# An antibody against a mixed charged and nonpolar surface

A surface that sets charged side chains beside nonpolar ones poses two problems at once: a binder must cover the hydrocarbon while leaving each charge with water or a partner. The target here, a DUF3052 family protein from Chloroflexota, presented such a surface to a ranked series of antibody Fv variants. All structures and outcomes came from computation, and no affinity was measured.

Target sequence: MQDNRDVLEKLQFSPNSCVLVVGAPDSYLELLSAKHPDLQVSTTVPEGSSQFDAVQIFVRNRMDVLELSPGAPAVLKKHGILWFSFPRETSGRETDINNKEGWEPLLTAGWASTLHVDLDDLWTCLKFEYRHD

Starting antibody: VH: QVQLVQSGAEVKKPGASVKVSCKASGYTFTNGAIHWVRQAPGQGLEWMGYIFPQDGYTSYHQNFKDRVTMTRDTSISTAYMELSRLRSDDTAVYYCARYSVSLKGMSLSAIWGQGTTVTVSS VL: DIVMSQSPSSLSASVGDRVTITCKSSQSLLEYPGAPIRLAWYQQKPGKSPKLLIYWASNRASGVPDRFSGSGSGTDFTLTISSLQPEDFATYYCQQLINGYTFGQGTKLEIK

Co-folded model of the target and the binder:
């Protein structure tokens, strides 16, 4: 079954939200710019404090998850949306993460995966929500 | 003051094992991987593998896969590298290093231990 | 393994010279257009541990003097010291951080 929904619907972004997108393919950033010009997309954190409505981090493997996950709380607004994008099994890319394995750095820090959606032919995404209770 | 402090020099005979320690301070030990790198006398740097202190997950280079074991003790913020069935060409300085990434500024830092000399001689 | 080849193996230069060291990878370090280029440069002085100079091919690490710069993409990478100082005597290594984390064989820089 193909998921033909628009990327903002898939990822649950509001049209005017401030989104940090880390490590993304150029083609994804071009898609966002072309289809959603009102989305406030940053690829780096500006000097000074900034917090985002959503953060989407592209990772290849467990090392990337370990290195990048600890920083997410500092840049995400309360109740903000956290996505990790990683290679689909059909992408042909070798990796030690999938929809179940490799997320221990997030899980032990109190995050839980809540949604899995395919982004495109190469990338898939897991949504994470932080347990405050 | 992020620091990695390693155990002292070791002299071993062929066939023995050596276990090098790397004690971390100045940061949350479970944040970031600990890498092990060695350097034989007059030679370049050779990556051996890494460990994730949080859950103990390891990845080893093929050349060491069947002889190296990396472990950690989170209660004392210490990583360990054990190399078994030592040969004379295992004589080297063994380093631990911690790599970390900050989303603010999108920067990498790398902090190295001082090194541990291991001499393997008959 | 991704093989990292450095050139030259050694060189001598005078204080004030511009020095260029190259590193070539056996496969592209650009995993996809827009990806971080996971290439680092290190300085190692005799008897000391390595010190990070450049990360992600072109970013200067904290506390590293402006005379050090990195460039390149794909398979060909360059470390440049724009005006050589006496304290720059060292061996320099590149490292790929894609997988296997291999180092180049090193370039020994001697100051005359």

The prefixes H: and L: mark the antibody's heavy and light chains, and unprefixed residues belong to the target. Numbering is sequential along each chain. Each candidate was made from, and compared with, the best design so far, called the incumbent.

## The charged groups around Arg60 and Glu104

Carrying H:D55R and L:I98D, the first candidate was predicted to be a far weaker binder than the starting design. In CDR-H2, H:Asp55 had lain near the like-charged Glu104, while the backbone of L:Ile98 in CDR-L3 had hydrogen-bonded to Arg60. Both new charges looked complementary on paper, yet the antibody could no longer be placed reliably. The old contacts did not explain the loss.

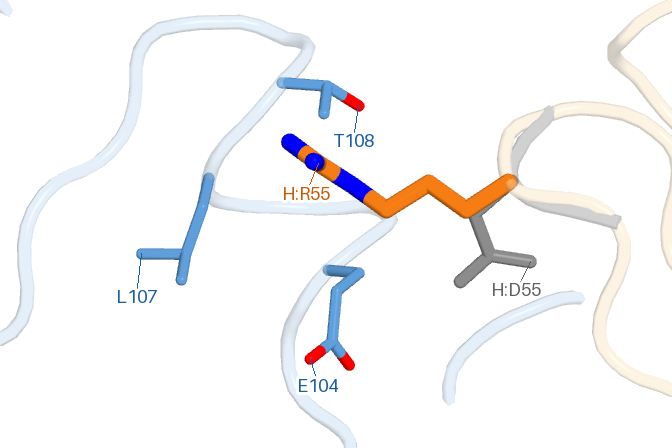
H:D55R overlaid on the earlier pose near Glu104, Leu107 and Thr108, with the old side chain gray, the new one orange and target residues blue. These views use one predicted model apiece and draw its polar contacts as dashes; only those that persist from model to model count as bonds in the text.

When H:D55N and L:E31K were introduced, the computed verdict was severe impairment. L:Glu31 in CDR-L1 had formed salt bridges with Arg60 and Arg93, and the variant had no dependable binding geometry. A lysine facing those arginines probably turned attraction into repulsion, although removing H:Asp55, a feature shared with the previous candidate, may also have mattered.

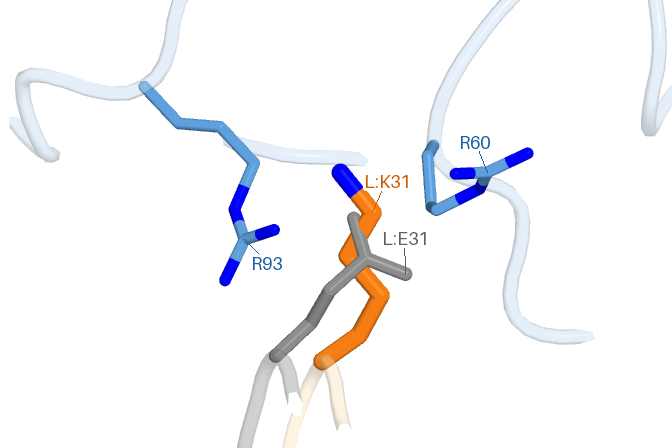
L:E31K overlaid on the earlier pose beside Arg60 and Arg93.

## The helix bearing Asp64 and Glu67

For H:V101Y, the predicted change in binding was negligible. In CDR-H3, valine had rested against Glu67 and Leu68, and tyrosine covered the same residues. Elsewhere, the L:Leu97 backbone gained a hydrogen bond to Arg60. The site apparently had room for a ring without rewarding it, and valine stayed.

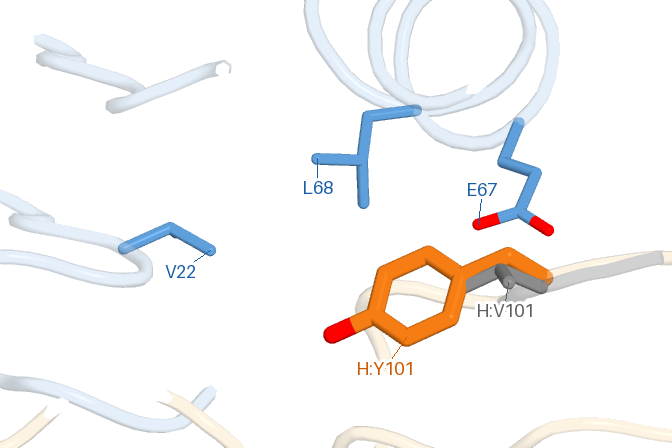
H:V101Y with Val22, Glu67 and Leu68.

Predicted affinity for the L:R38N variant stayed about the same. L:Arg38 had paired with Asp64 while pressing against the like-charged Arg60, whereas asparagine only grazed Arg60. Losing an attraction and a repulsion together may have evened out. Hydrogen bonds also shifted elsewhere, with H:Lys104 gaining one to the Gly48 backbone and H:Gln54 losing one to Thr108, among others. The swap was not kept.

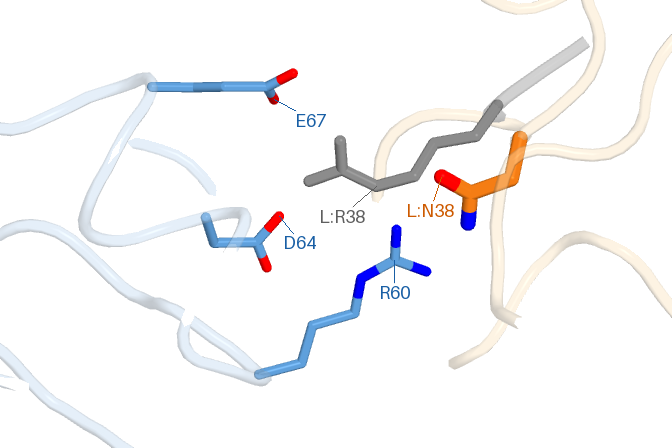
L:R38N with Arg60, Asp64 and Glu67.

## The surface facing CDR-L1

Under L:P33Y and L:G34H, modelled binding was far worse. L:Pro33 had lain against Asp26, their backbones hydrogen-bonded, and L:Gly34 had brushed Ala24 and Asp26. No trustworthy pose emerged afterward. Proline restricts a backbone and glycine permits unusual turns, so bulky replacements may have distorted the loop, but neither swap was tested alone.

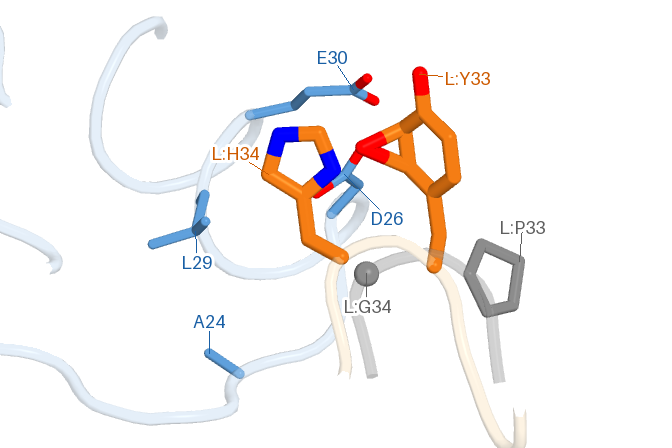
L:P33Y and L:G34H with Ala24, Asp26, Leu29 and Glu30.

With L:Y32N and L:R38S, predicted binding deteriorated sharply relative to the incumbent, and the antibody's placement became uncertain. L:Tyr32 had nestled against Pro25 and Trp123 and hydrogen-bonded to the Gly23 backbone. Asparagine offered neither that reach nor that flat surface. Since asparagine had been tolerated in place of L:Arg38, the missing tyrosine was the likelier cause, though serine could have contributed.

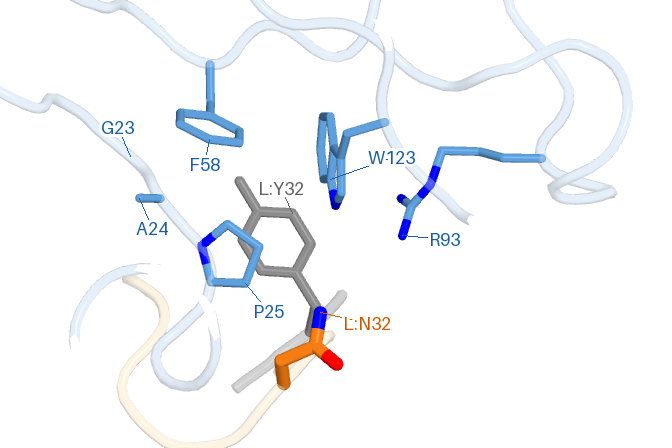
L:Y32N overlaid on the earlier pose, with surrounding residues including Gly23, Pro25 and Trp123.

Carrying L:E31D and L:N99K, the antibody was expected to bind much as the incumbent did. The shorter aspartate retained the salt bridge to Arg93 but lost the one to Arg60, along with the backbone hydrogen bond to Arg93. L:Lys99 paired with Glu94, where asparagine had made no lasting contact. That gain may have offset the losses, and the starting design remained the incumbent.

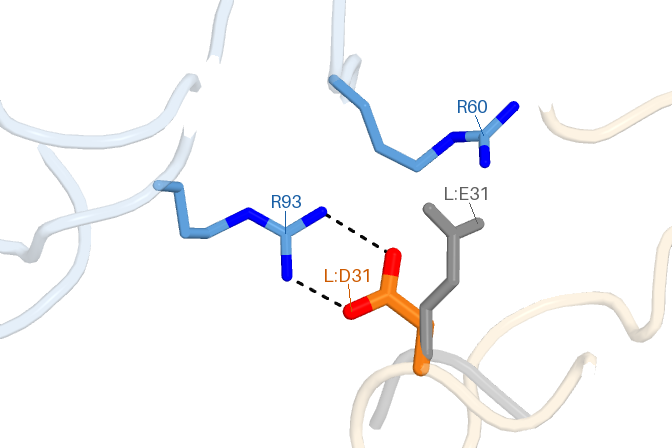
L:E31D with Arg60 and Arg93.

## The heavy chain around Leu66

When H:G32N was introduced, the computed verdict was a large improvement, and this candidate became the incumbent. The CDR-H1 glycine had scarcely reached Leu66, and asparagine made no persistent target contact. The gains appeared in CDR-H3, where H:Leu103 now met Ile57 and Leu68, and H:Met106 also reached Leu68. The swap probably acted indirectly, perhaps by settling the neighboring loop against this nonpolar patch.

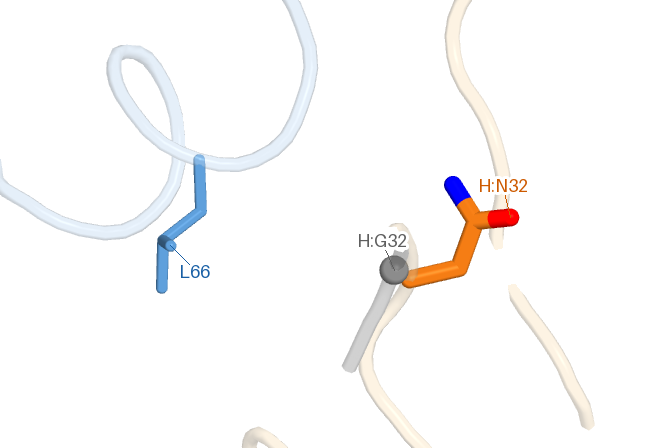
H:G32N with Leu66.

For H:F52I with H:Q54V, the predicted change was an increase in binding, and both swaps were carried forward. H:Ile52 kept the contact with Leu66 but traded Met63 for Arg62. H:Val54 gave up glutamine's hydrogen bond to Thr108 and fitted against Glu104, Pro105 and Thr108. Nearby, H:Asp55 met Glu104 and H:Tyr57 met Asp96, although H:Leu103 left Leu68. A compact nonpolar group may have suited the helix around Pro105, but the two swaps' contributions were not separated.

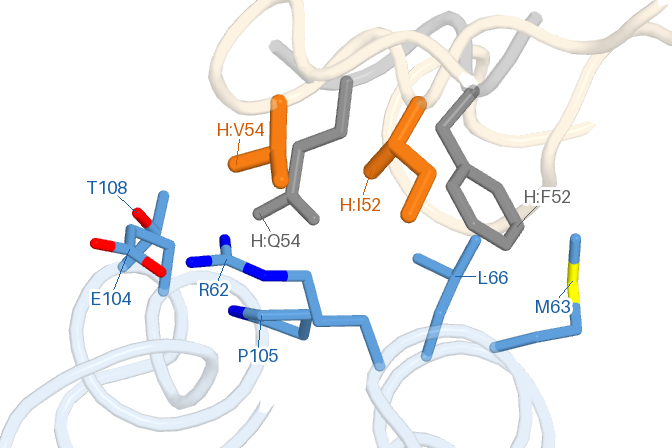
H:Q54V and H:F52I with Arg62, Met63, Leu66, Glu104, Pro105 and Thr108.

Predicted affinity for the variant with H:I52F and H:G105D went up, making it the incumbent. The restored phenylalanine spanned Met63 as well as Arg62 and Leu66. H:Asp105 only skimmed Thr44, where glycine had had no steady partner, but the neighboring H:Lys104 gained a backbone-to-backbone hydrogen bond with Val45, and H:Leu103 added Leu68 and Ala72. These gains apparently outweighed the loss of a salt bridge from H:Asp55 to Arg62 and of the contacts between H:Tyr57 and Asp96. The broader ring, a reseated CDR-H3 or both could have been responsible.

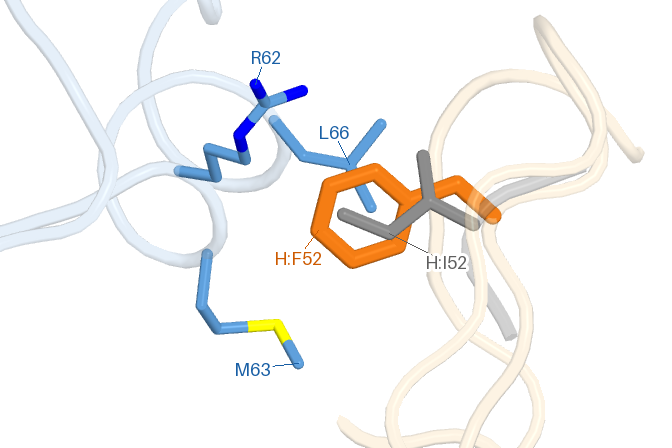
H:I52F with Arg62, Met63 and Leu66.

## The contacts at Val45 and Met63

Under H:S102P and H:K104S, modelled binding was essentially unaffected, and the incumbent stood. Proline, like the serine it replaced, hardly touched Leu68. H:Ser104 preserved both the packing and the backbone hydrogen bond with Val45, suggesting that lysine's charge and length were dispensable. H:Val101 and H:Leu103 slipped off Leu68, and L:Glu31 lost its backbone bond to Arg93, without evident cost.

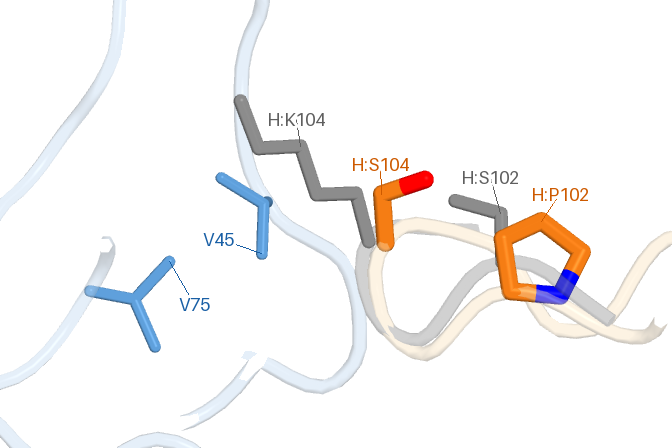
H:K104S and H:S102P with Val45 and Val75.

With H:Y50L and H:F52K, predicted binding fell far below the incumbent's, and no convincing complex was obtained. Both aromatic rings had covered Met63, with H:Phe52 also touching Arg62 and Leu66. Nonpolar isoleucine had been accommodated in place of that phenylalanine, but lysine would have brought a positive charge to a greasy patch beside an arginine. That mismatch, the loss of the tyrosine ring or both plausibly explained the drop.

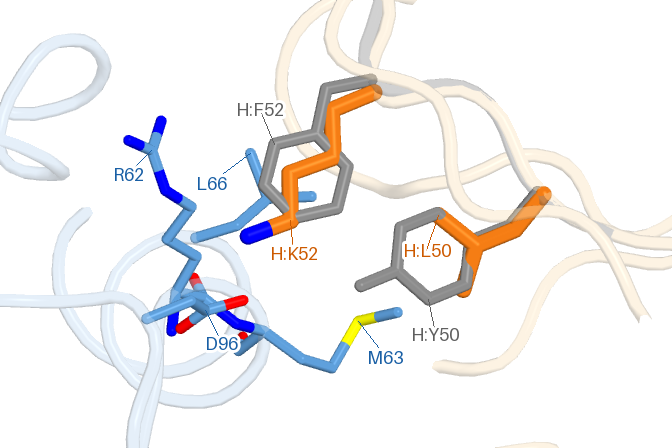
H:F52K and H:Y50L overlaid on the earlier pose near Arg62, Met63, Leu66 and Asp96.

Carrying H:H35W and L:L97Q, the antibody was predicted to be a weaker binder than the incumbent. Tryptophan pressed against Met63, which histidine had only brushed, while glutamine remained as marginal to Arg60 as leucine had been. The target contacts did not account for the decline. Added bulk or polarity may instead have disturbed packing within the antibody.

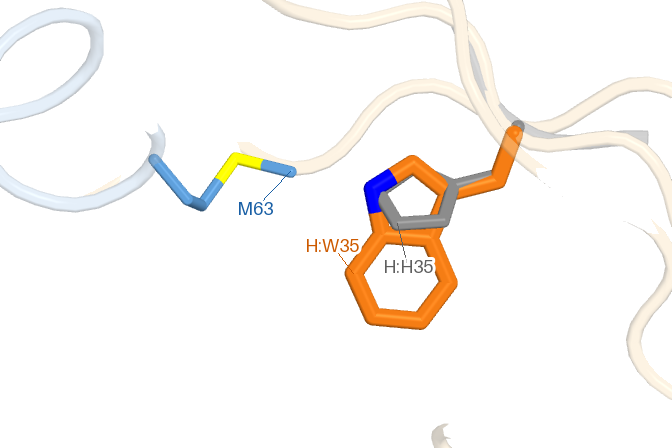
H:H35W with Met63.

## The nonpolar patch beneath CDR-H3

When H:L103E and H:K104G were introduced, the computed verdict was a large loss of binding. H:Leu103 had sat among Val22, Ile57, Leu68, Gly71 and Ala72, whereas glutamate merely grazed Pro70 and Ala74. H:Gly104 lost the backbone bond to Val45, H:Met106 left Val22 and Leu68, and H:Asn31 left Pro70. New contacts, including a salt bridge from H:Asp55 to Arg62, did not compensate. The cost of burying a carboxylate probably displaced the loop, and glycine's flexibility may have added to the damage.

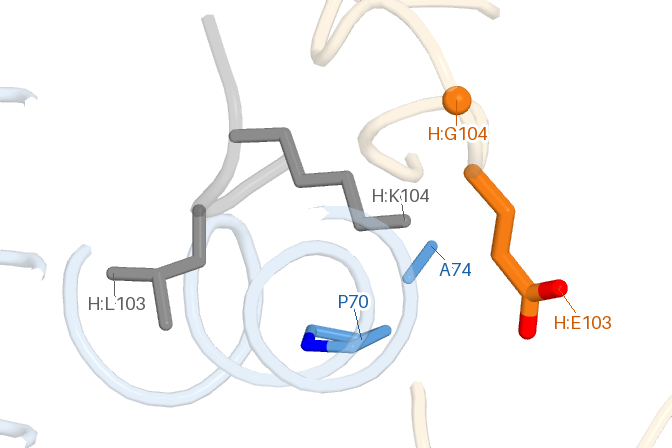
H:L103E and H:K104G near Pro70 and Ala74, with the old antibody overlaid on the new pose.

## What the site favored

The best design overall carried H:G32N, H:Q54V and H:G105D. Its interface was modelled with confidence, and it was predicted to bind far better than the start.

Final antibody: VH: QVQLVQSGAEVKKPGASVKVSCKASGYTFTNNAIHWVRQAPGQGLEWMGYIFPVDGYTSYHQNFKDRVTMTRDTSISTAYMELSRLRSDDTAVYYCARYSVSLKDMSLSAIWGQGTTVTVSS VL: DIVMSQSPSSLSASVGDRVTITCKSSQSLLEYPGAPIRLAWYQQKPGKSPKLLIYWASNRASGVPDRFSGSGSGTDFTLTISSLQPEDFATYYCQQLINGYTFGQGTKLEIK

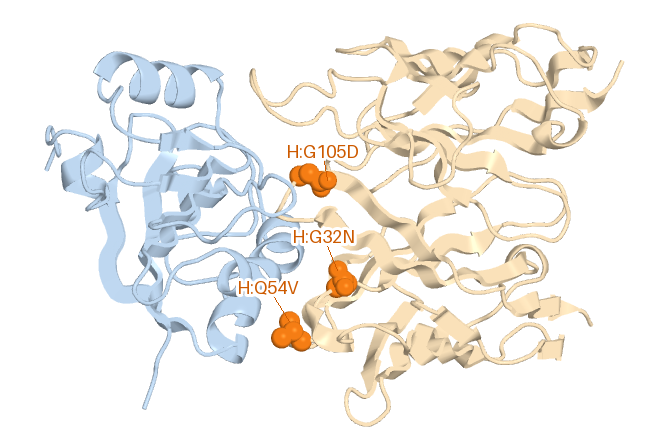
The whole final complex, with the target pale blue, the antibody pale orange and side chains that differ from the start as orange spheres.

The predictions favored a nonpolar heavy-chain core: H:Leu103 and H:Met106 on the patch around Val22 and Leu68, aromatic H:Tyr50 and H:Phe52 over Met63, and probably a compact H:Val54 against Pro105 and Thr108. They strongly favored H:Asn32, apparently as an indirect support. H:Asp105 was part of an improved pair, while H:Lys104 seemed to matter mainly through its backbone. On the light chain, they favored an acid such as L:Glu31 facing Arg60 and Arg93, the ring of L:Tyr32 against Pro25 and Trp123, and an intact L:Pro33 and L:Gly34.

Although the unfavorable swaps all came in pairs, the predictions argued against charges on the nonpolar patches, a lysine facing the arginines and bulky replacements in the CDR-L1 turn. They also suggested caution in replacing H:Asp55 or enlarging H:His35, since neither a seemingly better charge match nor an extra contact was enough to raise predicted binding.